Side-chain preferences of a nanobody modelled against an antibiotic biosynthesis monooxygenase

The target is an antibiotic biosynthesis monooxygenase from Enterobacterales, or possibly one domain of it. The site comprises the end of a helix, a neighbouring strand and nearby loops. All structures and outcomes here are computed predictions, not laboratory measurements.

Target sequence: MALWQATFIFEKREYDDEFYALNKQIEQATLQSTGYLGMDSFRSADGKRLINNYYWSEREGMDASINDAHHLQAKQKSTQWIAGYQVIIAQIESTHNHQLEHPLQSFSHR

Starting nanobody sequence: QVQLVESGGGLVQAGGSLRLSCAASGYTSDIFLMGWYRQAPGKERELVAGINVLNGSSYYADSVKGRFTISRDNAKNTVYLQMNSLKPEDTAVYYCAALVQTGGTKRYWGQGTQVTVSS

A model of the two together, with the target as the first chain:
Amino acid sequence: MALWQATFIFEKREYDDEFYALNKQIEQATLQSTGYLGMDSFRSADGKRLINNYYWSEREGMDASINDAHHLQAKQKSTQWIAGYQVIIAQIESTHNHQLEHPLQSFSHR
Amino acid sequence: QVQLVESGGGLVQAGGSLRLSCAASGYTSDIFLMGWYRQAPGKERELVAGINVLNGSSYYADSVKGRFTISRDNAKNTVYLQMNSLKPEDTAVYYCAALVQTGGTKRYWGQGTQVTVSS
Repeated sequence: MALWQATFIFEKREYDDEFYALNKQIEQATLQSTGYLGMDSFRSADGKRLINNYYWSEREGMDASINDAHHLQAKQKSTQWIAGYQVIIAQIESTHNHQLEHPLQSFSHR
Repeated sequence: QVQLVESGGGLVQAGGSLRLSCAASGYTSDIFLMGWYRQAPGKERELVAGINVLNGSSYYADSVKGRFTISRDNAKNTVYLQMNSLKPEDTAVYYCAALVQTGGTKRYWGQGTQVTVSS
């Protein structure tokens, strides 16, 4: 089973009601995307960056989530809400877990 | 909080069939994924099958493809695992899991139901 990851790293500027409404729609599309397995969220040590990692068992579901119309609209308007961002798209070559709650905890590759 | 109750386990001869059920209760509105895992003595818990309860798409471990089928009844907040052509290697405790996303993803487990396949 191939596994896919999208990682979003960003620094917040300021969020308004338009942002929250659009983000809710993006989340709903992601939750219904084919093969979606879940996500985890971290902050950088200095607290300035939010790191969100999303996981899928199907490339098609990841691509649909990234290319969702609400997500593209948010990206186009992102400069008022986000000071900067980085996106990483990857196929996971291997994963290993020991006693950590994680979306991939039962998908070990050896 | 989400509570999960498995049922339908038991003793069956090789080549036989069983149907497992998992009923979810409590705060079920944020569940997006439900699935079945199994654990044999001395082994790690492994994925068997999962289903997205929002759209019905499903996935299977390679070891059970073509033999097991996961399905859902959203009106009952229940998922089923139909297990056909059972082998002694399928002997394990089968656990239901539900995944909820409210910020990050959180997983809830049932108590498990024993499946024993005799040769």

Numbering runs sequentially along each chain and follows no antibody scheme. Initially, the binder's CDR1 and CDR2 cover the target's L31, Q32 and Y36 to G38, while CDR3 runs along the strand at M39. Each step mutates the working design, the best binder so far.

The first step is N55→S/G104→T. In CDR2, N55 hydrogen-bonds to the backbone of target Q32; in CDR3, G104 only grazes target M39. The pair is predicted to have a neutral influence on binding and is not kept. S55 rests against Q32, T104 meets target D40 and hydrogen-bonds to the S41 backbone, and binder R107 gains a salt bridge to target E101. These contacts do not explain the lack of improvement.

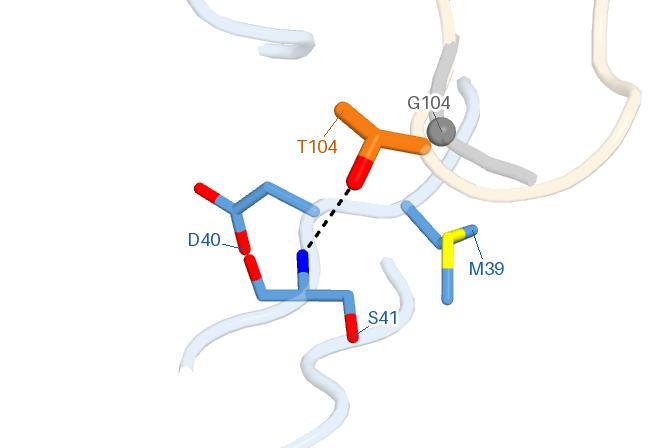
G104→T beside target M39, D40 and S41, with the old side chain gray, the new one orange and the target blue. In every panel, a dashed line is a polar contact in that particular model; a bond that most other predictions lack is treated as absent in the text.

F32→L replaces a CDR1 ring that lies across target L31, Y36, L37 and G38. The predicted binding outlook is negative. The variant has no reliable placement on the target, perhaps because leucine, though hydrophobic, cannot span this patch as a flat ring does.

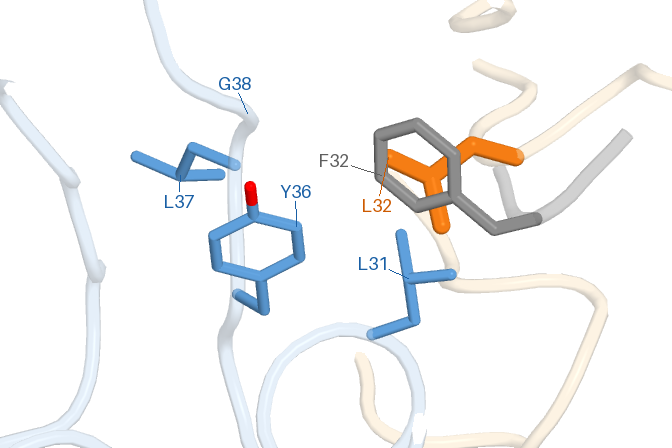
F32→L with target L31, Y36, L37 and G38.

In L54→R/T105→R, the CDR2 leucine sits against target L31 and Q32, while the CDR3 threonine touches G38 and hydrogen-bonds to the M39 backbone through both main chain and side chain. The variant should bind far less tightly than the working design, by prediction. No dependable complex emerges. Long, charged side chains may suit neither close-fitting site, but their effects cannot be separated.

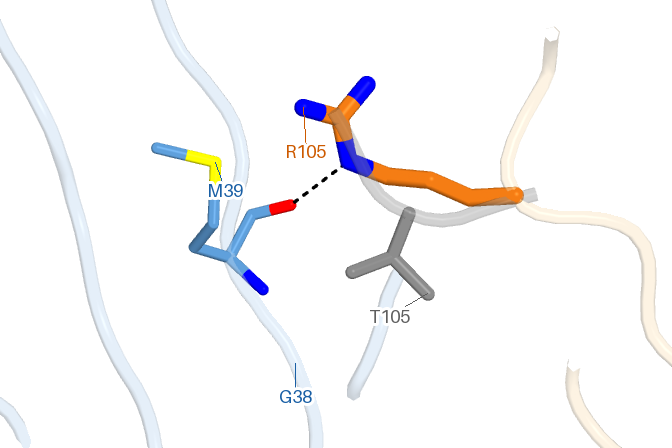
T105→R with target G38 and M39.

F32→M/L54→M changes the ring over the target strand and the leucine beside the helix, both in contact with target L31. Together the mutations are predicted to disfavor binding strongly, and the binding mode becomes uncertain. Methionine preserves hydrophobicity but is flexible, so shape probably matters in at least one position.

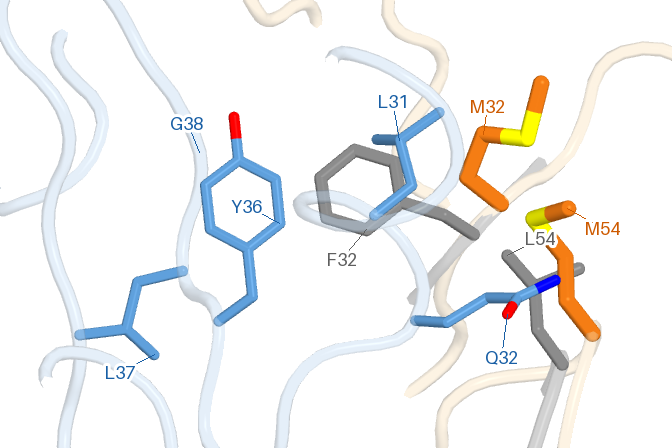
F32→M/L54→M with target L31, Q32, Y36, L37 and G38.

S57→A/Q101→F alters a CDR2 serine that brushes target G35 and a CDR3 glutamine that lies against target L31, Y36 and M39, hydrogen-bonding to Y36. The computed outlook is strongly negative, with no trustworthy arrangement of the chains. Phenylalanine adds bulk and cannot make that bond, which makes it the likelier cause, although it is not tested alone.

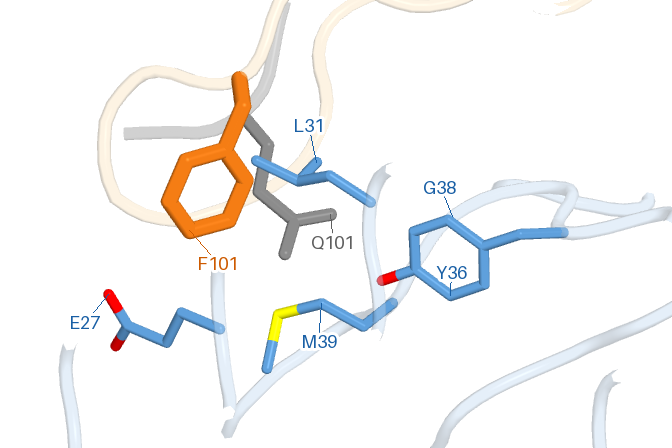
Q101→F with target E27, L31, Y36, G38 and M39.

F32→V puts a small, branched side chain in place of the ring covering target L31 and Y36 to G38. This variant is expected to bind less tightly than the working design. V32 reaches only L31, which supports the inference from leucine that the position needs a broad surface.

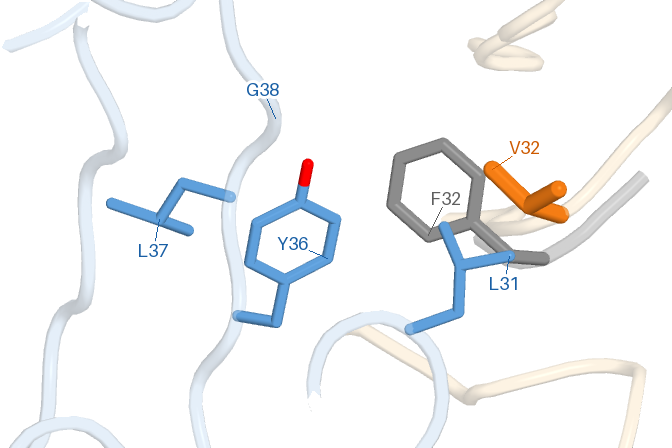
F32→V with target L31, Y36, L37 and G38.

N55→S/Y59→F changes two CDR2 residues, the asparagine bonded to the backbone of target Q32 and a tyrosine resting on target M1 and L37. The pair is predicted to favor binding and enters the working design. S55 keeps the bond and also nestles against Q32, F59 stays on L37, and framework E44 gains a hydrogen bond to target S108. A ring without a hydroxyl may better suit this nonpolar spot, but neither mutation is isolated.

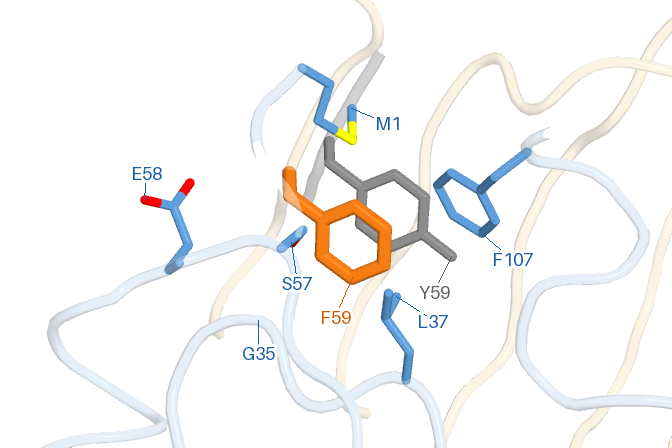
Y59→F with target M1, G35, L37, S57, E58 and F107.

In N52→D/G104→N, the CDR2 asparagine hydrogen-bonds to the backbone of target L31, and the glycine has only marginal contact with target M39. The modelled outlook is strongly negative, and the binder's position is unresolved. Aspartate cannot donate a hydrogen bond to a backbone carbonyl as asparagine can, though the added bulk at 104 may also contribute.

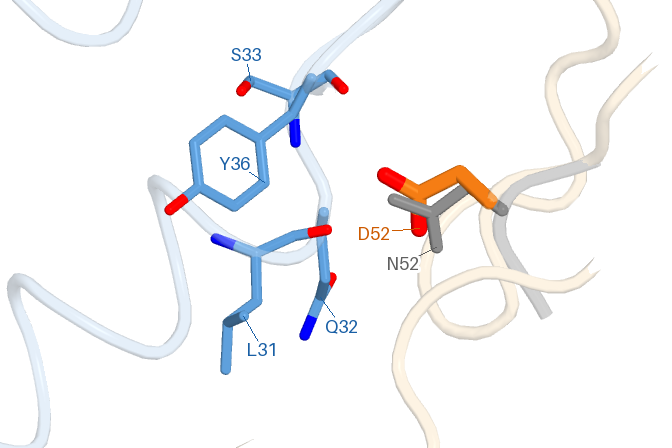
N52→D, laid onto the earlier design's pose, with target L31, Q32, S33 and Y36.

S57→E lengthens and charges a binder residue that now skims target T34. The prediction is that the variant should bind less tightly. E57 settles against T34, but binder F32 loses target G38, and the hydrogen bonds from binder E44 and S55 disappear. The glutamate may nudge the binder away from more useful contacts.

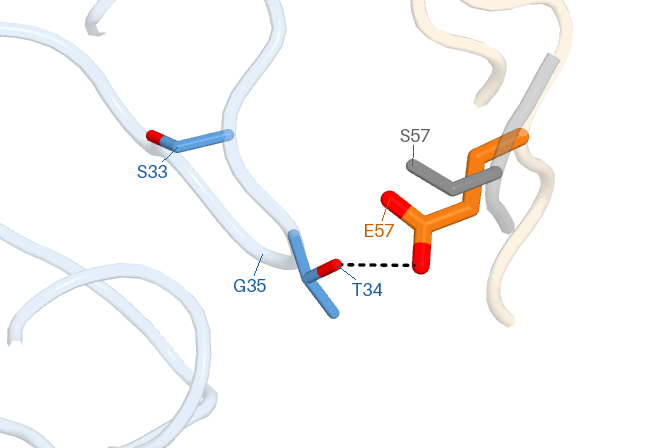
S57→E with target S33, T34 and G35.

F32→V/N52→Y replaces both the ring over the target strand and the amide bonded to the backbone of target L31. The combination is predicted to disfavor binding strongly and yields no credible docking. Since F32→V alone costs less, albeit in an earlier design, the bulky tyrosine probably adds to the damage.

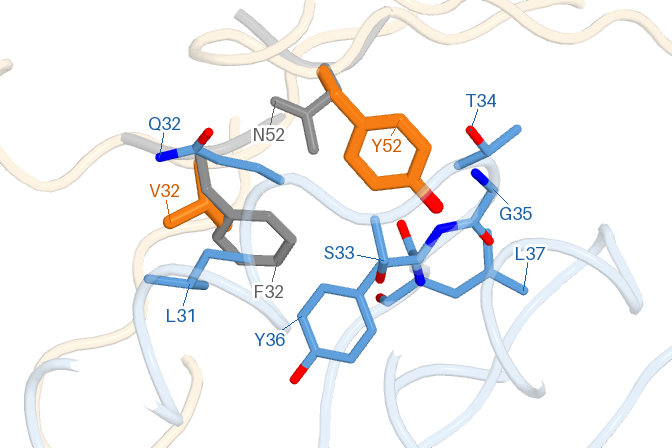
F32→V/N52→Y, laid onto the earlier design's pose, with target L31 to L37.

L54→F/T105→I enlarges the leucine beside target L31 and Q32 and removes the hydroxyl of the threonine bonded to target M39. The computed outlook is again strongly negative, with no well-defined complex. Isoleucine keeps threonine's branching but cannot supply its side-chain hydrogen bond, and phenylalanine may crowd the helix; either could be responsible.

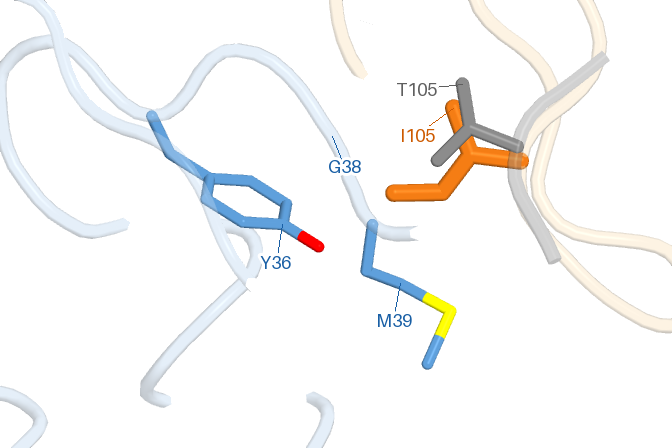
T105→I, laid onto the earlier design's pose, with target Y36, G38 and M39.

R107→F changes a CDR3 arginine that, in the working design, hydrogen-bonds through its main chain to target E101 and also bonds to the backbone of target P103. The variant is expected to bind more tightly and becomes the working design. Binder F107 keeps the main-chain bond and lies against target E101, H102, P103 and Q105. Framework L47 gains a backbone hydrogen bond with target S106, although the E44 and S55 bonds are lost. This target loop apparently offers a surface better served by a ring than by a flexible, charged chain.

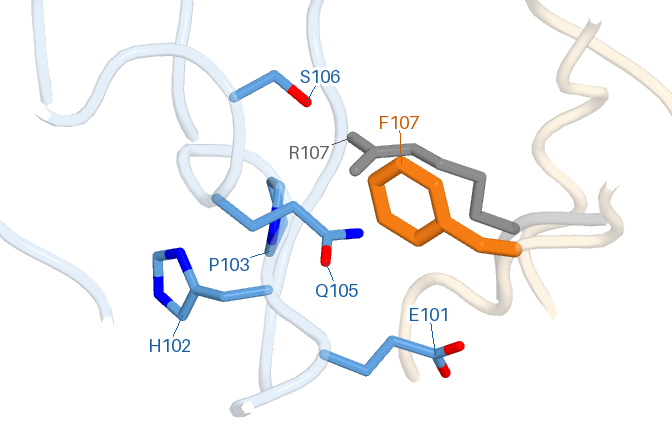
R107→F with target E101, H102, P103, Q105 and S106.

L33→K/T105→L changes a CDR1 leucine at the fringe of target Y36 and the threonine bonded to the backbone of target M39. The pair is predicted to disfavor binding strongly. K33 hydrogen-bonds to the Y36 backbone and binder Q101 to that of M39, while L105 keeps its main-chain bond and reaches target P103. However, the threonine's side-chain bond is gone, binder F32 loses target L37, and framework Y37 and L47 lose contacts with target S106. The new bonds seem to come at the price of a poorer overall fit.

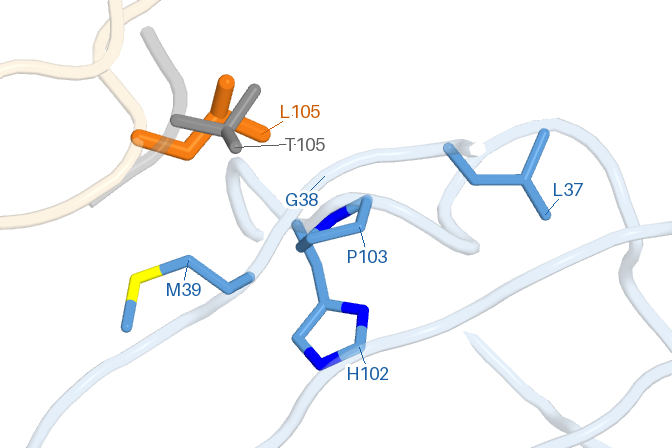
T105→L with target L37, G38, M39, H102 and P103.

N52→I/F59→Y replaces the amide bonded to target L31 and restores the hydroxyl to the ring, which currently touches target M1 and L37. The modelled outlook is strongly negative, and no placement is convincing. Tyrosine is tolerated in the starting design, so the isoleucine, or the combination, is the more plausible cause.

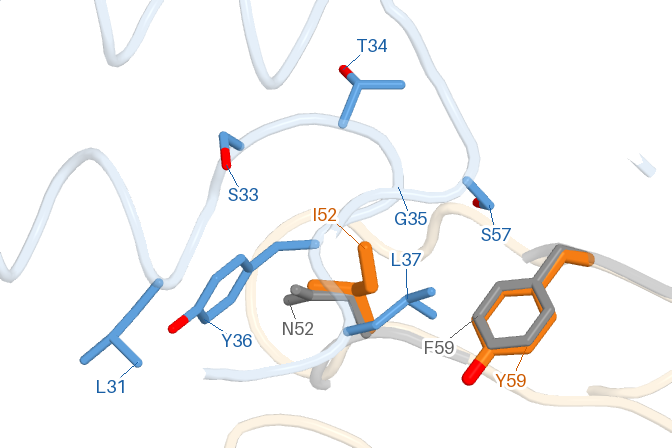
N52→I/F59→Y, laid onto the earlier design's pose, with target L31, S33 to L37 and S57.

G104→S/K106→R alters two CDR3 residues that scarcely reach target M39 and E101, respectively. By prediction the variant should bind more tightly, and both mutations are kept. S104 lies against target D40 and hydrogen-bonds to the S41 backbone, while R106 forms a salt bridge with E101. Threonine at 104 makes the same contacts in the first step without a net gain, so the arginine may matter more, but the credit cannot be divided.

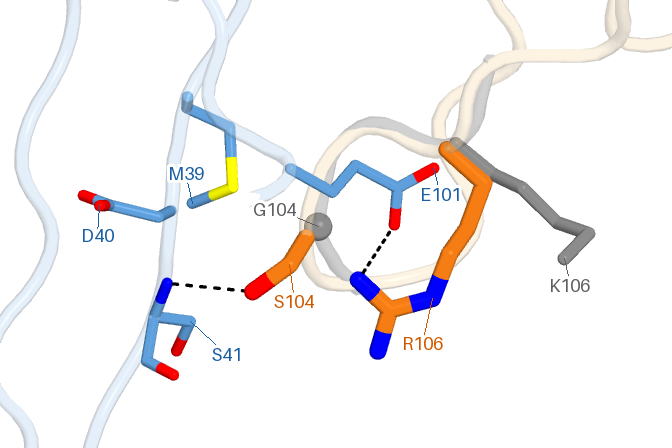
G104→S/K106→R with target M39, D40, S41 and E101.

N52→I, now alone, removes the amide that bonds to the backbone of target L31. It is predicted to disfavor binding and is discarded. I52 leans on target Q32 and Y36, binder S55 regains its bond to Q32, and F59 reaches target G35. Yet binder L54 loses L31, and L47 loses its bond with target S106. As with aspartate and tyrosine, the result suggests that asparagine's compact hydrogen-bond donor helps position CDR2.

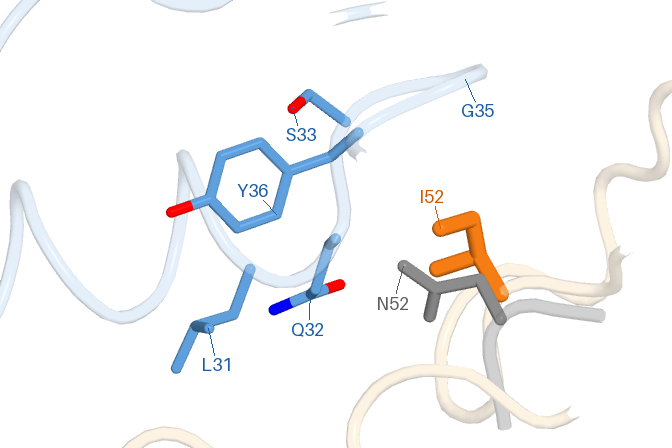
N52→I with target L31, Q32, S33, G35 and Y36.

The best design overall carries N55→S/Y59→F/G104→S/K106→R/R107→F. It is predicted to bind far better than the starting nanobody, although confidence in its interface is only moderate.

Final sequence: QVQLVESGGGLVQAGGSLRLSCAASGYTSDIFLMGWYRQAPGKERELVAGINVLSGSSFYADSVKGRFTISRDNAKNTVYLQMNSLKPEDTAVYYCAALVQTGSTRFYWGQGTQVTVSS

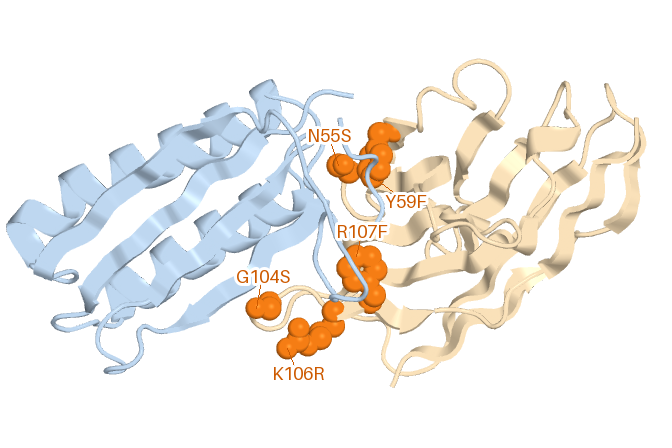
The final complex, with the target pale blue, the binder pale orange and side chains that differ from the start as orange spheres.

Against this target, the predictions favor aromatic side chains at binder position 32, over target L31 and Y36 to G38, and at 107, on the loop from target E101 to Q105. They also favor asparagine at 52, bonding to the backbone of target L31. On evidence from paired mutations only, they support leucine at 54 and serine at 55 by the helix, phenylalanine at 59 over target M1 and L37, glutamine at 101 for target Y36, serine at 104 and threonine at 105 for the strand backbone, and arginine at 106 opposite target E101. They argue against smaller aliphatic residues at 32, glutamate at 57, and replacements at 52 or 105 that give up the side-chain bond to the target backbone, even when new contacts appear elsewhere.